# Shaping an antibody against a bacterial DUF4258 protein

An arginine projects from a helix of the target, a bacterial DUF4258 domain-containing protein, and meets both acidic and hydrophobic side chains of an antibody Fv. More arginines and a histidine share that helix, while neighbouring strands and loops offer a greasier surface.

Target sequence: MHCKQIILSRHAVQRMFTRGIPVSEVESVIQQGQMIEDYPDDHPYPSCLLLGESPEIPLHVVVAMDEGDGRCIVVTTYRPSPDQWHLDNKTRKP

Starting Fv: VH: EVQLVQSGAEVKKPGESLKISCKGSGYTSTFYTDGWVRQMPGKGLEWMGMITHINLDKYYSEKFKVQVTISADKSISTAYLQWSSLKASDTAMYYCARADILDLSIYTYWGQGTLVTVSS VL: DIVMTQTPLSLSVTPGQPASISCRSSQSLLDKHGDNALHWYLQKPGQSPQLLIYEADLRESGVPDRFSGSGSGTDFTLKISRVEAEDVGVYYCMQALEIPYTFGQGTKVEIK

This is the structural model for those sequences.
């Protein structure tokens, strides 16, 4: 995913602090991560869920996209829980 | 410091039109949403609708959808709430509130309120 | 529409004593990311509402640590560990999961 500018929402900043997630890791997931879910109906912008490349330290990042200006807004970020995600960190458990 | 300043109190008669404003200052980002909240005299808070300044998308509570129009001028960081024909039941305090988190309308900043009185 | 129910609607508290306000929603407020779309506001007499707690348990900047939020899904609680005179006003919970966003009825807190 190519972003001219990455904007951290206030929710994302506080959750990153609480969860011990460094900004550089979030930026890496945005640049090189895999889209695993798409939310085209999110408002005010469509968003998606990205998974980081590292299977040992999985990270999920939700990004809203202002495609007109190339701006990516980090909505939230978290480490996927094995209680909610299968071992691939891509498939939700029921 | 972010401030939301609303237009002044209004005294109107039934059937008149009205447009009230909410102007933001001290923050130049366009990643925000302005909501309008009604408080009738002695009553609680009611969400009326909202507008995103970056793309001007509008969202209304069904209760208010045909009664008011929400608009904005992002060049001056101003949101508007407008009636084409006021009713006495529109007498209330009207607040604007601003959220700077796009998905979860967390209203961090509030205007001082605009009292609208509609009487014959 | 999601109905938000607060209890109690009125609360009289001796200064320095704890207070607890319940908010219940007619459906789960967990969003697709596992976050609760539930916020708490205080309206002091003659003032605009102000944000206290967002997403059920996150304290807004400048809010004293005697305020805490908890709960998930449909049941939420706002606690004040030691009520002070400046805490007087009406407390509202608000859901922001679905349009229209909806408030609880409010809980009036007074000092006694």
């Amino acid at each position: 995913m190519h972003c001219k500018q990455i904007i951290l929402s206030r929710h994302a900043v506080q959750r990153m602090f609480t969860r011990g997630i460094p900004v550089s890791e979030v930026e890496s997931v945005i640049q090189q991560g895999q889209m695993i879910e798409d939310y085209p109906d999110d408002h005010p912008y469509p968003s998606c869920l990205l998974l980081g490349e590292s299977p040992e330290i999985p990270l999920h990042v939700v990004v809203a996209m202002d495609e007109g200006d190339g701006r990516c807004i980090v909505v939230t970020t978290y480490r996927p829980s094995p209680d909610q995600w299968h071992l691939d960190n891509k498939t939700r458990k029921p | 410091e972010v401030q939301l300043v609303q237009s002044g109190a209004e005294v109107k008669k039934p059937g008149e039109s009205l447009k009230i404003s909410c102007k933001g200052s001290g923050y130049t980002s366009t990643f925000y949403t302005d909501g309008w909240v009604r408080q009738m005299p002695g009553k609680g808070l009611e969400w009326m609708g909202m507008i995103t300044h970056i793309n001007l998308d509008k969202y209304y509570s069904e209760k208010f959808k045909v009664q008011v129009t929400i608009s904005a001028d992002k060049s001056i960081s101003t949101a508007y709430l407008q009636w084409s024909s006021l009713k006495a039941s529109d007498t209330a305090m009207y607040y604007c509130a601003r959220a700077d988190i796009l998905d979860l309308s967390i209203y961090t900043y509030w205007g001082q309120g605009t009292l609208v009185t509609v009487s014959s | 529409d999601i109905v938000m129910t607060q209890t109690p609607l009125s609360l009289s508290v001796t200064p320095g004593q704890p207070a607890s306000i319940s908010c219940r929603s007619s459906q789960s407020l967990l969003d697709k990311h596992g976050d609760n779309a539930l916020h708490w506001y205080l309206q002091k007499p003659g003032q605009s509402p102000q944000l206290l707690i967002y997403e059920a348990d996150l304290r807004e900047s400048g809010v004293p640590d005697r305020f805490s939020g908890s709960g998930s899904g449909t049941d939420f609680t706002l606690k004040i560990s030691r009520v002070e005179a400046e805490d007087v006003g009406v407390y509202y919970c608000m859901q922001a999961l679905e349009i229209p966003y909806t408030f609880g009825q409010g809980t009036k807190v007074e000092i006694k």

Every structure and outcome here is computed, and none comes from a binding experiment. HC and LC mark the antibody's heavy and light chains, numbered sequentially rather than by an antibody scheme; residues without a chain label belong to the target.

At the start, LC Asp35 and LC Glu55 form salt bridges with that arginine, Arg15, and LC Glu60 pairs with Arg10. LC His33 nestles against Tyr39, Val62 and Thr76, while the heavy chain covers Ile7, Pro44 and Ile73. Each variant is built on, and compared with, the best design so far, called the template.

## 1. HC N55F + LC H33V + LC L58T

This variant is predicted to bind far more weakly and is dropped. In the template, HC Asn55 grazes Pro44 and Tyr45, LC His33 sits against Tyr39, Val62 and Thr76, and LC Leu58 leans on Arg15. The variant has no reliable pose, so its contacts cannot reveal a culprit.

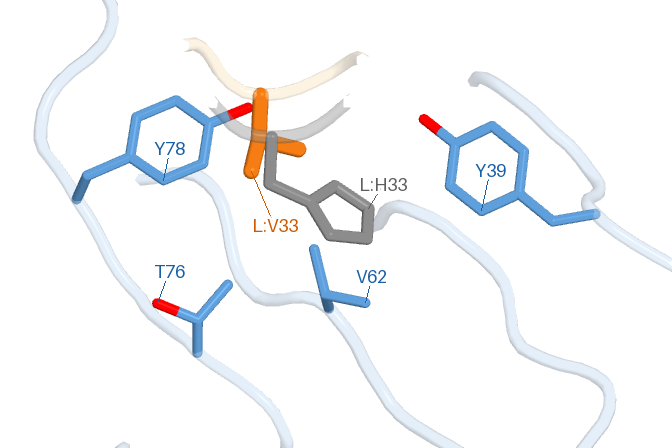
LC H33V is shown with the old side chain gray, the new one orange, and target residues Tyr39, Val62, Thr76 and Tyr78 blue. In every panel, a dashed line is a polar contact in that particular model; the text goes by what most predictions agree on, which may be fewer bonds.

## 2. LC Y54S

This framework substitution is predicted to be neutral, and the template stays. Serine gives up the tyrosine's contact with Gln14, while LC Asp57 gains a salt bridge to Arg15 that may compensate.

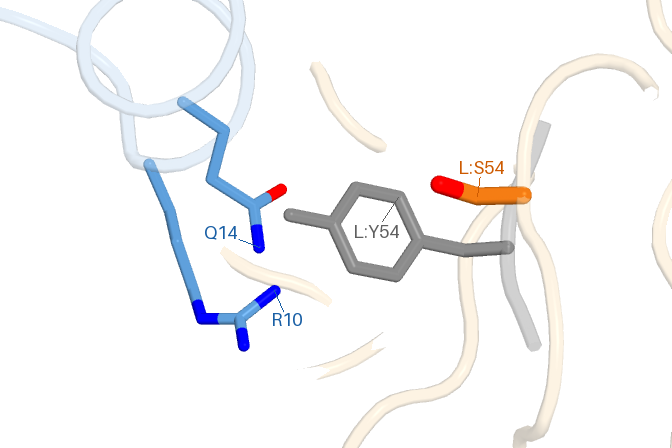
LC Y54S is shown beside Arg10 and Gln14.

## 3. HC N55E + HC L102M + HC T108W

The trio is expected to hurt and is set aside. It replaces the peripheral HC Asn55, the HC Leu102 that rests on Pro44 and Ile73, and the HC Thr108 that hydrogen-bonds to Arg10. No dependable pose emerges, leaving the cause open.

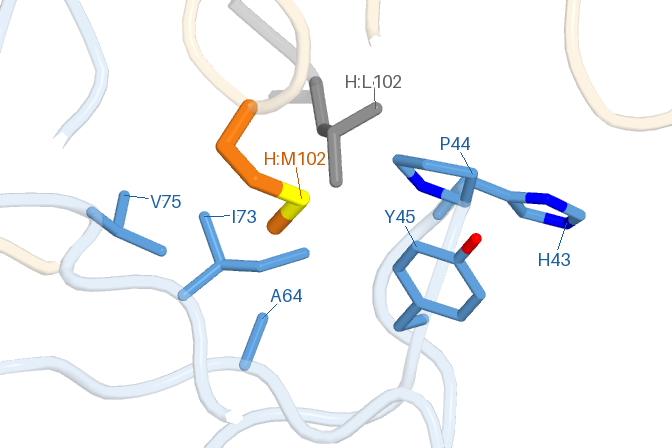
HC L102M appears near Pro44, Ile73 and Val75.

## 4. HC T52Y + LC K32R + LC L58Y

This variant is predicted to bind far more tightly and becomes the template. LC Tyr58 keeps the leucine's contact with Arg15, reaches Thr18 and hydrogen-bonds to Arg19. HC Tyr52 still meets Pro44, and LC Arg32 preserves the lysine's links to Tyr39, Asp42 and Arg92.

Elsewhere, HC Asp103 gains a salt bridge to Arg15, LC Asp35 trades its own for a hydrogen bond to Thr76, and HC Ile106 settles against His11. The larger side chains may fill the interface better, but none can be credited alone.

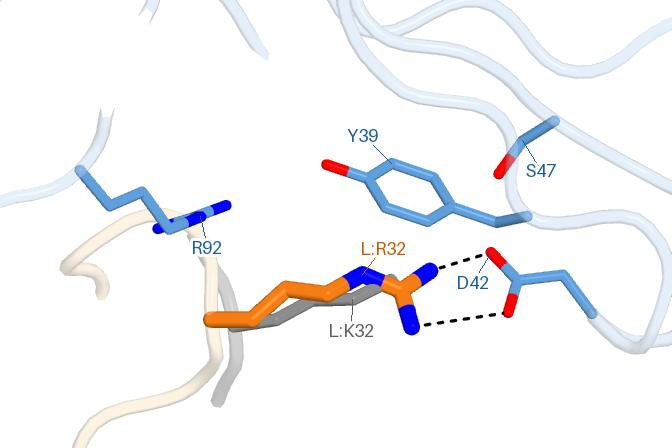
LC K32R is shown with Tyr39, Asp42 and Arg92.

## 5. HC D103Y

The predicted effect is negative, so aspartate stays. In CDR-H3 it hydrogen-bonds to Ser9 and His11 and pairs with Arg15, whereas tyrosine lies against Val75. New contacts elsewhere, including HC Tyr59 with His43, apparently cannot replace a carboxylate suited to this polar, positive patch.

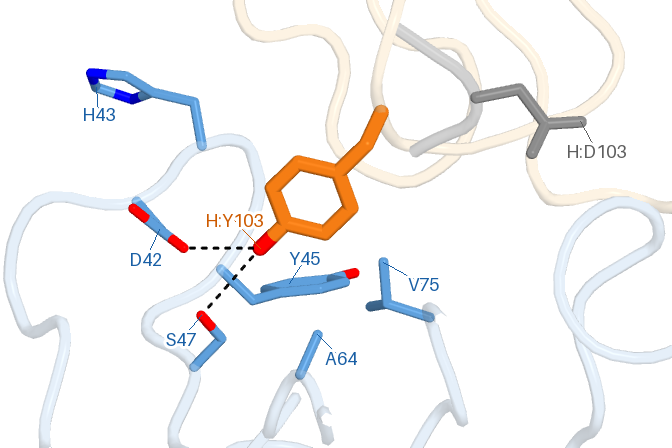
HC D103Y is shown near Tyr45, Ala64 and Val75, with the old binder overlaid on the new pose.

## 6. LC E60Q

This substitution is predicted to diminish binding and is not kept. Glutamate pairs with Arg10 and hydrogen-bonds to His11; glutamine, similar in size but uncharged, holds no lasting contact. The HC Asp103 bridge to Arg15 also goes, although LC Asp35 regains one. Negative charge appears to matter here.

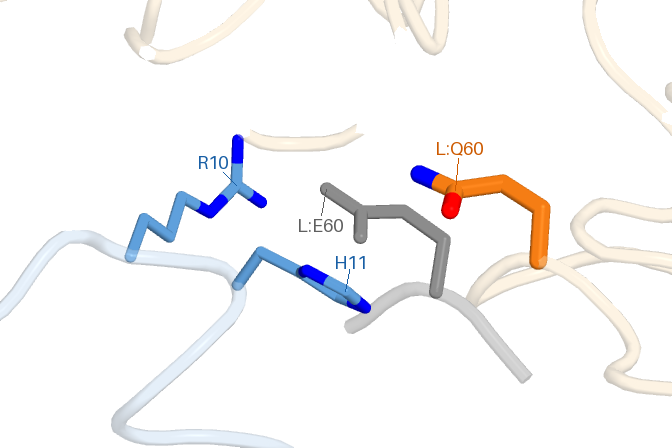
LC E60Q appears beside Arg10 and His11.

## 7. HC I54M

Predicted binding is about the same, and isoleucine remains. The contact moves from Tyr45 to Pro44, plausibly an even exchange of hydrophobic surface along one target loop.

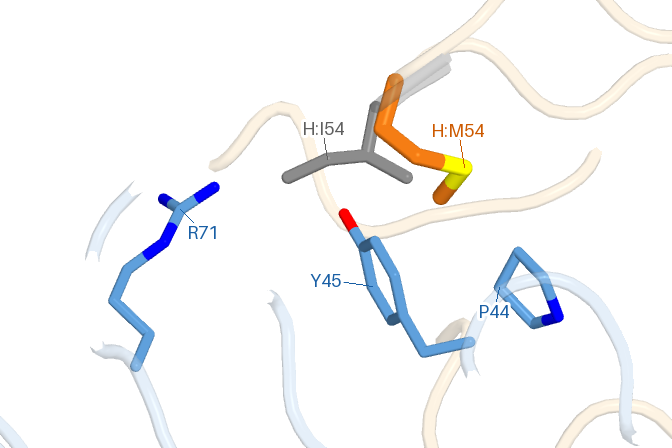
HC I54M is shown with Pro44, Tyr45 and Arg71.

## 8. HC F31L + LC R32F + LC E60D

The combination is predicted to be strongly deleterious and is discarded. HC Leu31 retains the contacts with Ile7 and Arg71. LC Phe32 stays against Tyr39 but cannot form the salt bridge to Asp42, and the shorter LC Asp60 keeps Arg10 while losing His11. These polar losses are plausible causes, though neither is isolated.

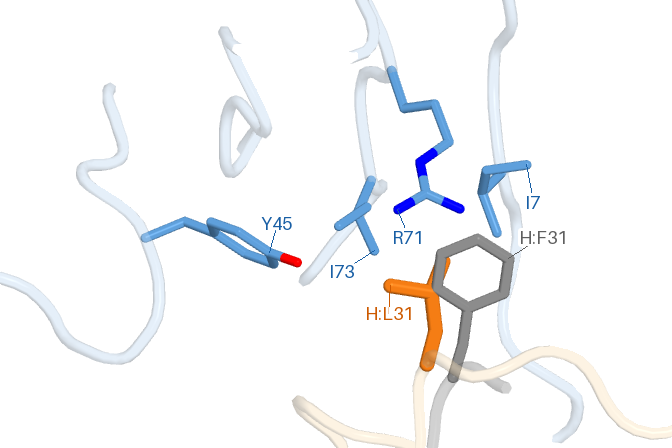
HC F31L appears among Ile7, Tyr45, Arg71 and Ile73.

## 9. LC H33M

This variant is predicted to bind much more weakly, so histidine is retained. Methionine still touches Tyr39, Val62 and Thr76 and adds Tyr78, while LC Asp35 loses its hydrogen bond to Thr76. The contacts hardly explain so large a drop; histidine's flat, polar ring may fit in a way a flexible chain cannot.

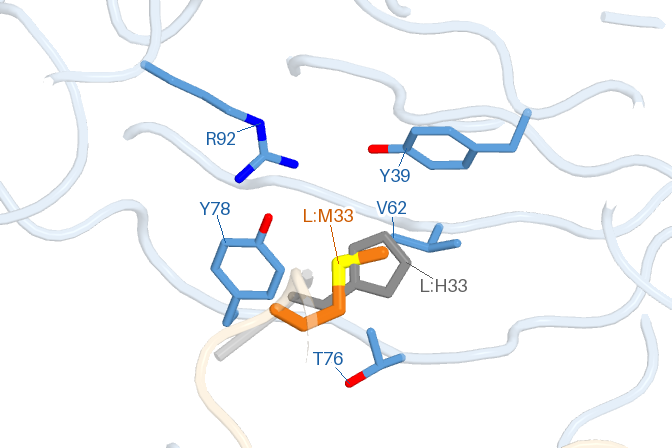
LC H33M is shown with Tyr39, Val62, Thr76 and Tyr78.

## 10. LC Y58F

Removing the hydroxyl is predicted to be neutral, and the template keeps tyrosine. Phenylalanine loses the hydrogen bond to Arg19 but still covers Arg15 and Thr18, while HC Tyr59 gains a bond to His43. The hydroxyl seems dispensable.

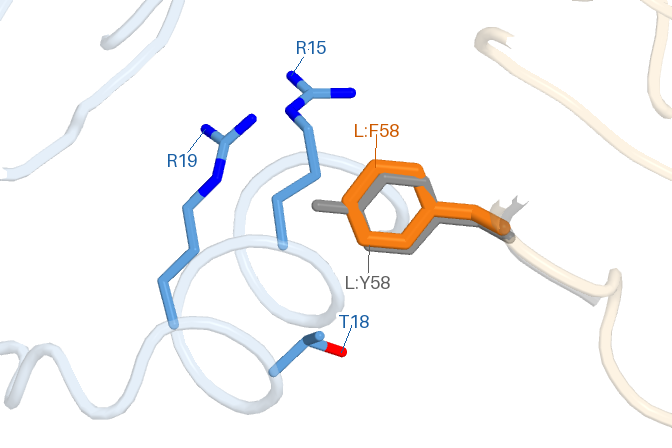
LC Y58F appears beside Arg15, Thr18 and Arg19.

## 11. LC D35L

This substitution is expected neither to help nor to hurt, and is not adopted. Aspartate's salt bridge to Arg19 and hydrogen bond to Thr76 give way to leucine's nonpolar contacts with Arg15 and Thr76. Nearby links to Gln14 and Arg19 fade as CDR-H3 gains contact with Ile73 and Ser9, so added packing may offset the losses.

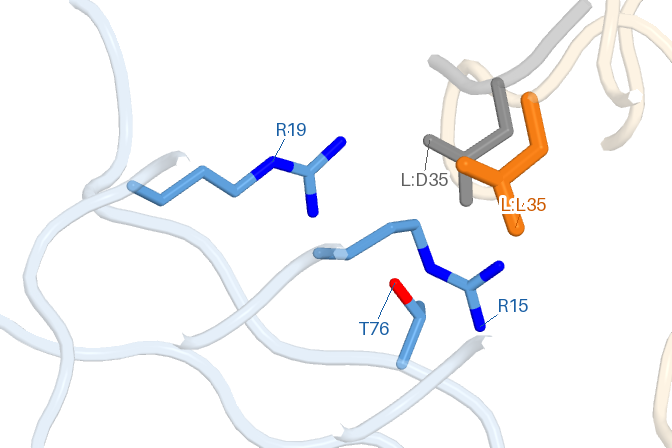
LC D35L is shown with Arg15, Arg19 and Thr76.

## 12. HC T108A

The change is predicted to boost binding, and this variant becomes the template. Threonine rests against His11, whereas alanine only brushes Arg10 and His11. No new interaction explains the gain; perhaps the smaller side chain eases crowding beside the helix.

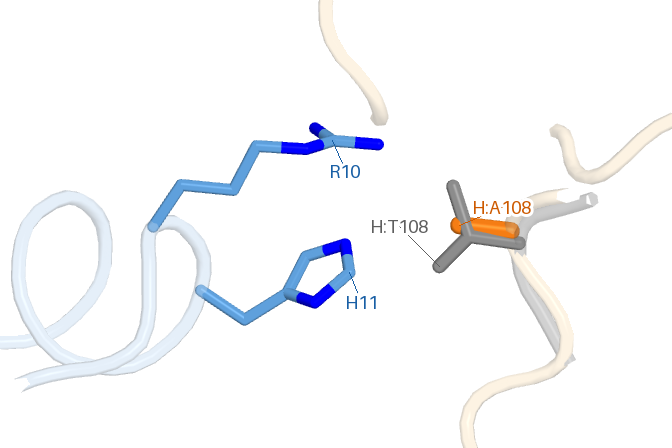
HC T108A appears next to Arg10 and His11.

## 13. LC Y58F

On the updated template, the predicted effect is again neutral, and tyrosine stays. The Arg19 hydrogen bond disappears while the ring holds its place on Arg15 and Thr18, further suggesting that this bond contributes little.

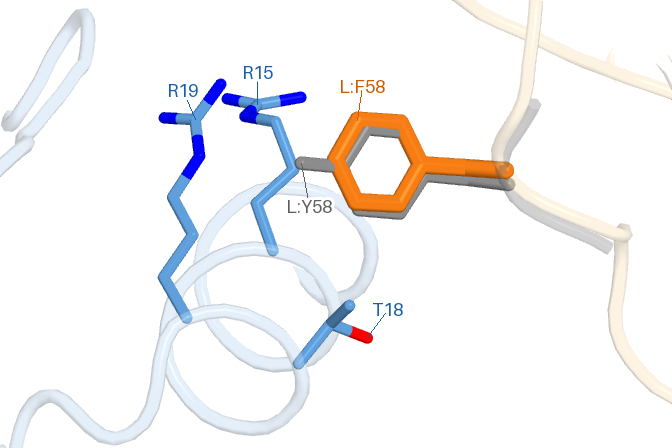
LC Y58F is shown against Arg15, Thr18 and Arg19.

## 14. HC F31K + HC I106T + LC R32N

These substitutions are expected to hurt greatly and are left behind. They alter the template's partners for Ile7 and Arg71, for His11, and for Tyr39 and Asp42, respectively. Lysine might repel Arg71, and asparagine cannot form a salt bridge, but without a trustworthy pose both explanations are conjecture.

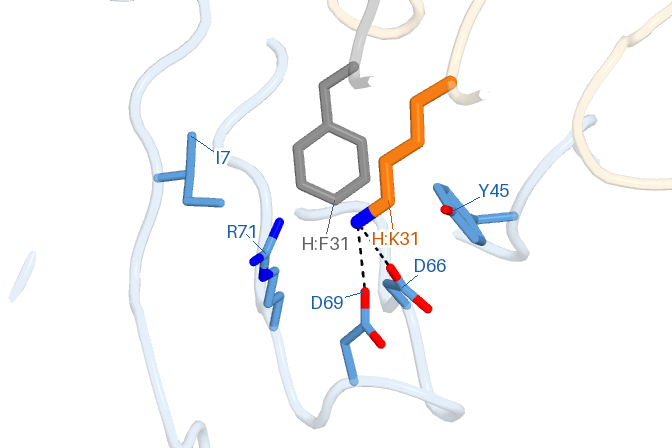
HC F31K appears near Ile7, Tyr45 and Arg71.

## 15. HC F31M + HC D103S + LC H33I

The predicted effect is strongly negative, and the template stands. HC Met31 shifts from Ile7 and Arg71 to Ile73. HC Ser103 only skims His11, abandoning aspartate's polar network, and LC Ile33 keeps Val62 but exchanges Tyr39 and Thr76 for Tyr78. The result fits variants 5 and 9, though blame cannot be apportioned.

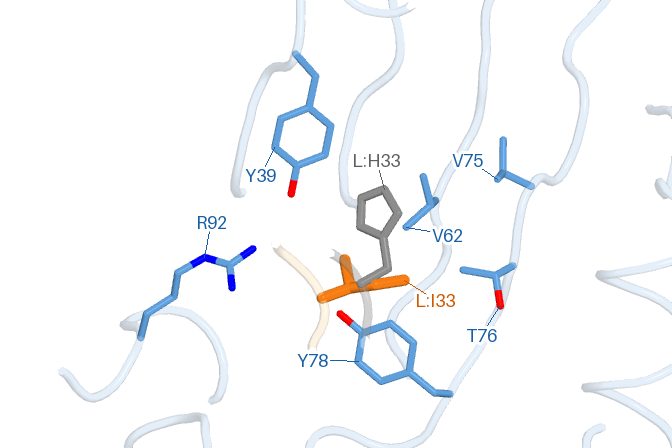
LC H33I is shown with Tyr39, Val62, Thr76 and Tyr78.

## 16. HC F31L

Alone, this substitution is predicted to be beneficial, and it joins the template. Leucine touches Ile7 and Arg71 just as phenylalanine does, so the contacts leave the gain unexplained. The loss in variant 8 therefore probably arises from one or both of its light-chain substitutions.

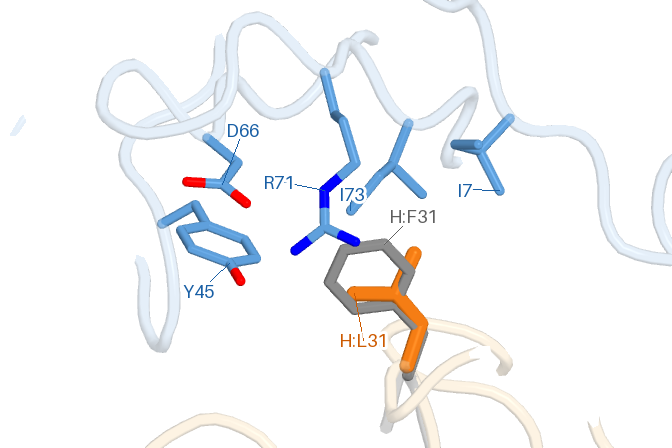
HC F31L is shown beside Ile7, Arg71 and Ile73.

## 17. HC L102M

This variant is predicted to bind about as tightly as the template, which keeps leucine. Methionine preserves the contacts with Pro44, Ile73 and Val75 and adds Ala64. Either side chain seems adequate for this hydrophobic patch.

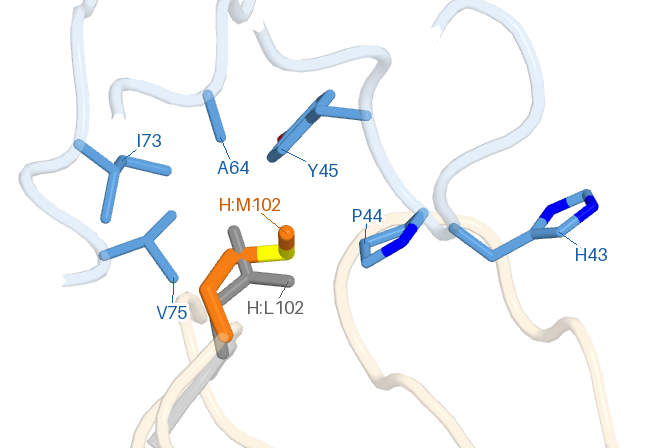
HC L102M appears among Pro44, Ala64, Ile73 and Val75.

## The resulting design

The best design is variant 16, carrying HC F31L + HC T52Y + HC T108A + LC K32R + LC L58Y. It is predicted to bind far more tightly than the start, with a confidently modelled interface.

Final Fv: VH: EVQLVQSGAEVKKPGESLKISCKGSGYTSTLYTDGWVRQMPGKGLEWMGMIYHINLDKYYSEKFKVQVTISADKSISTAYLQWSSLKASDTAMYYCARADILDLSIYAYWGQGTLVTVSS VL: DIVMTQTPLSLSVTPGQPASISCRSSQSLLDRHGDNALHWYLQKPGQSPQLLIYEADYRESGVPDRFSGSGSGTDFTLKISRVEAEDVGVYYCMQALEIPYTFGQGTKVEIK

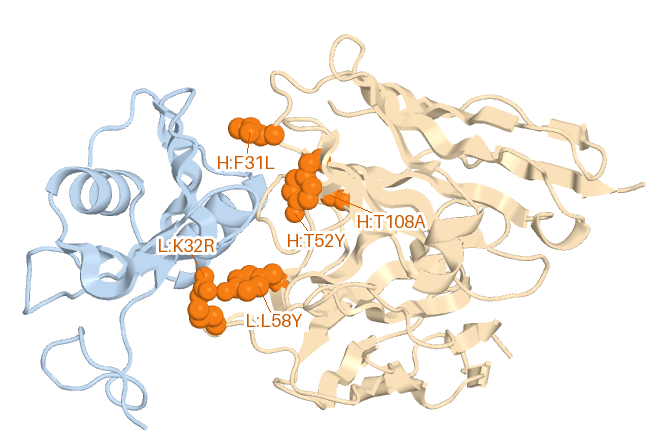
The final complex shows the target in pale blue and the binder in pale orange, with side chains changed from the start as orange spheres.

## What this target wants

The predictions favor carboxylates facing the basic helix: HC Asp103 for Ser9, His11 and Arg15, and LC Glu60 for Arg10 and His11. They also favor LC His33 against Tyr39, Val62 and Thr76. A positive residue at LC 32 opposite Asp42 looks useful, as do the rings at HC 52 and LC 58, though that evidence comes from combined substitutions.

On the hydrophobic surface, the models prefer leucine to phenylalanine at HC 31 and accept leucine or methionine at HC 102. Beside His11, they prefer alanine to threonine at HC 108. LC 35, LC 54, HC 54 and the LC Tyr58 hydroxyl tolerate the changes tried.

The predictions argue against removing the charge at HC 103 or LC 60, replacing LC His33 with an aliphatic side chain, or assuming that extra contacts make a better design.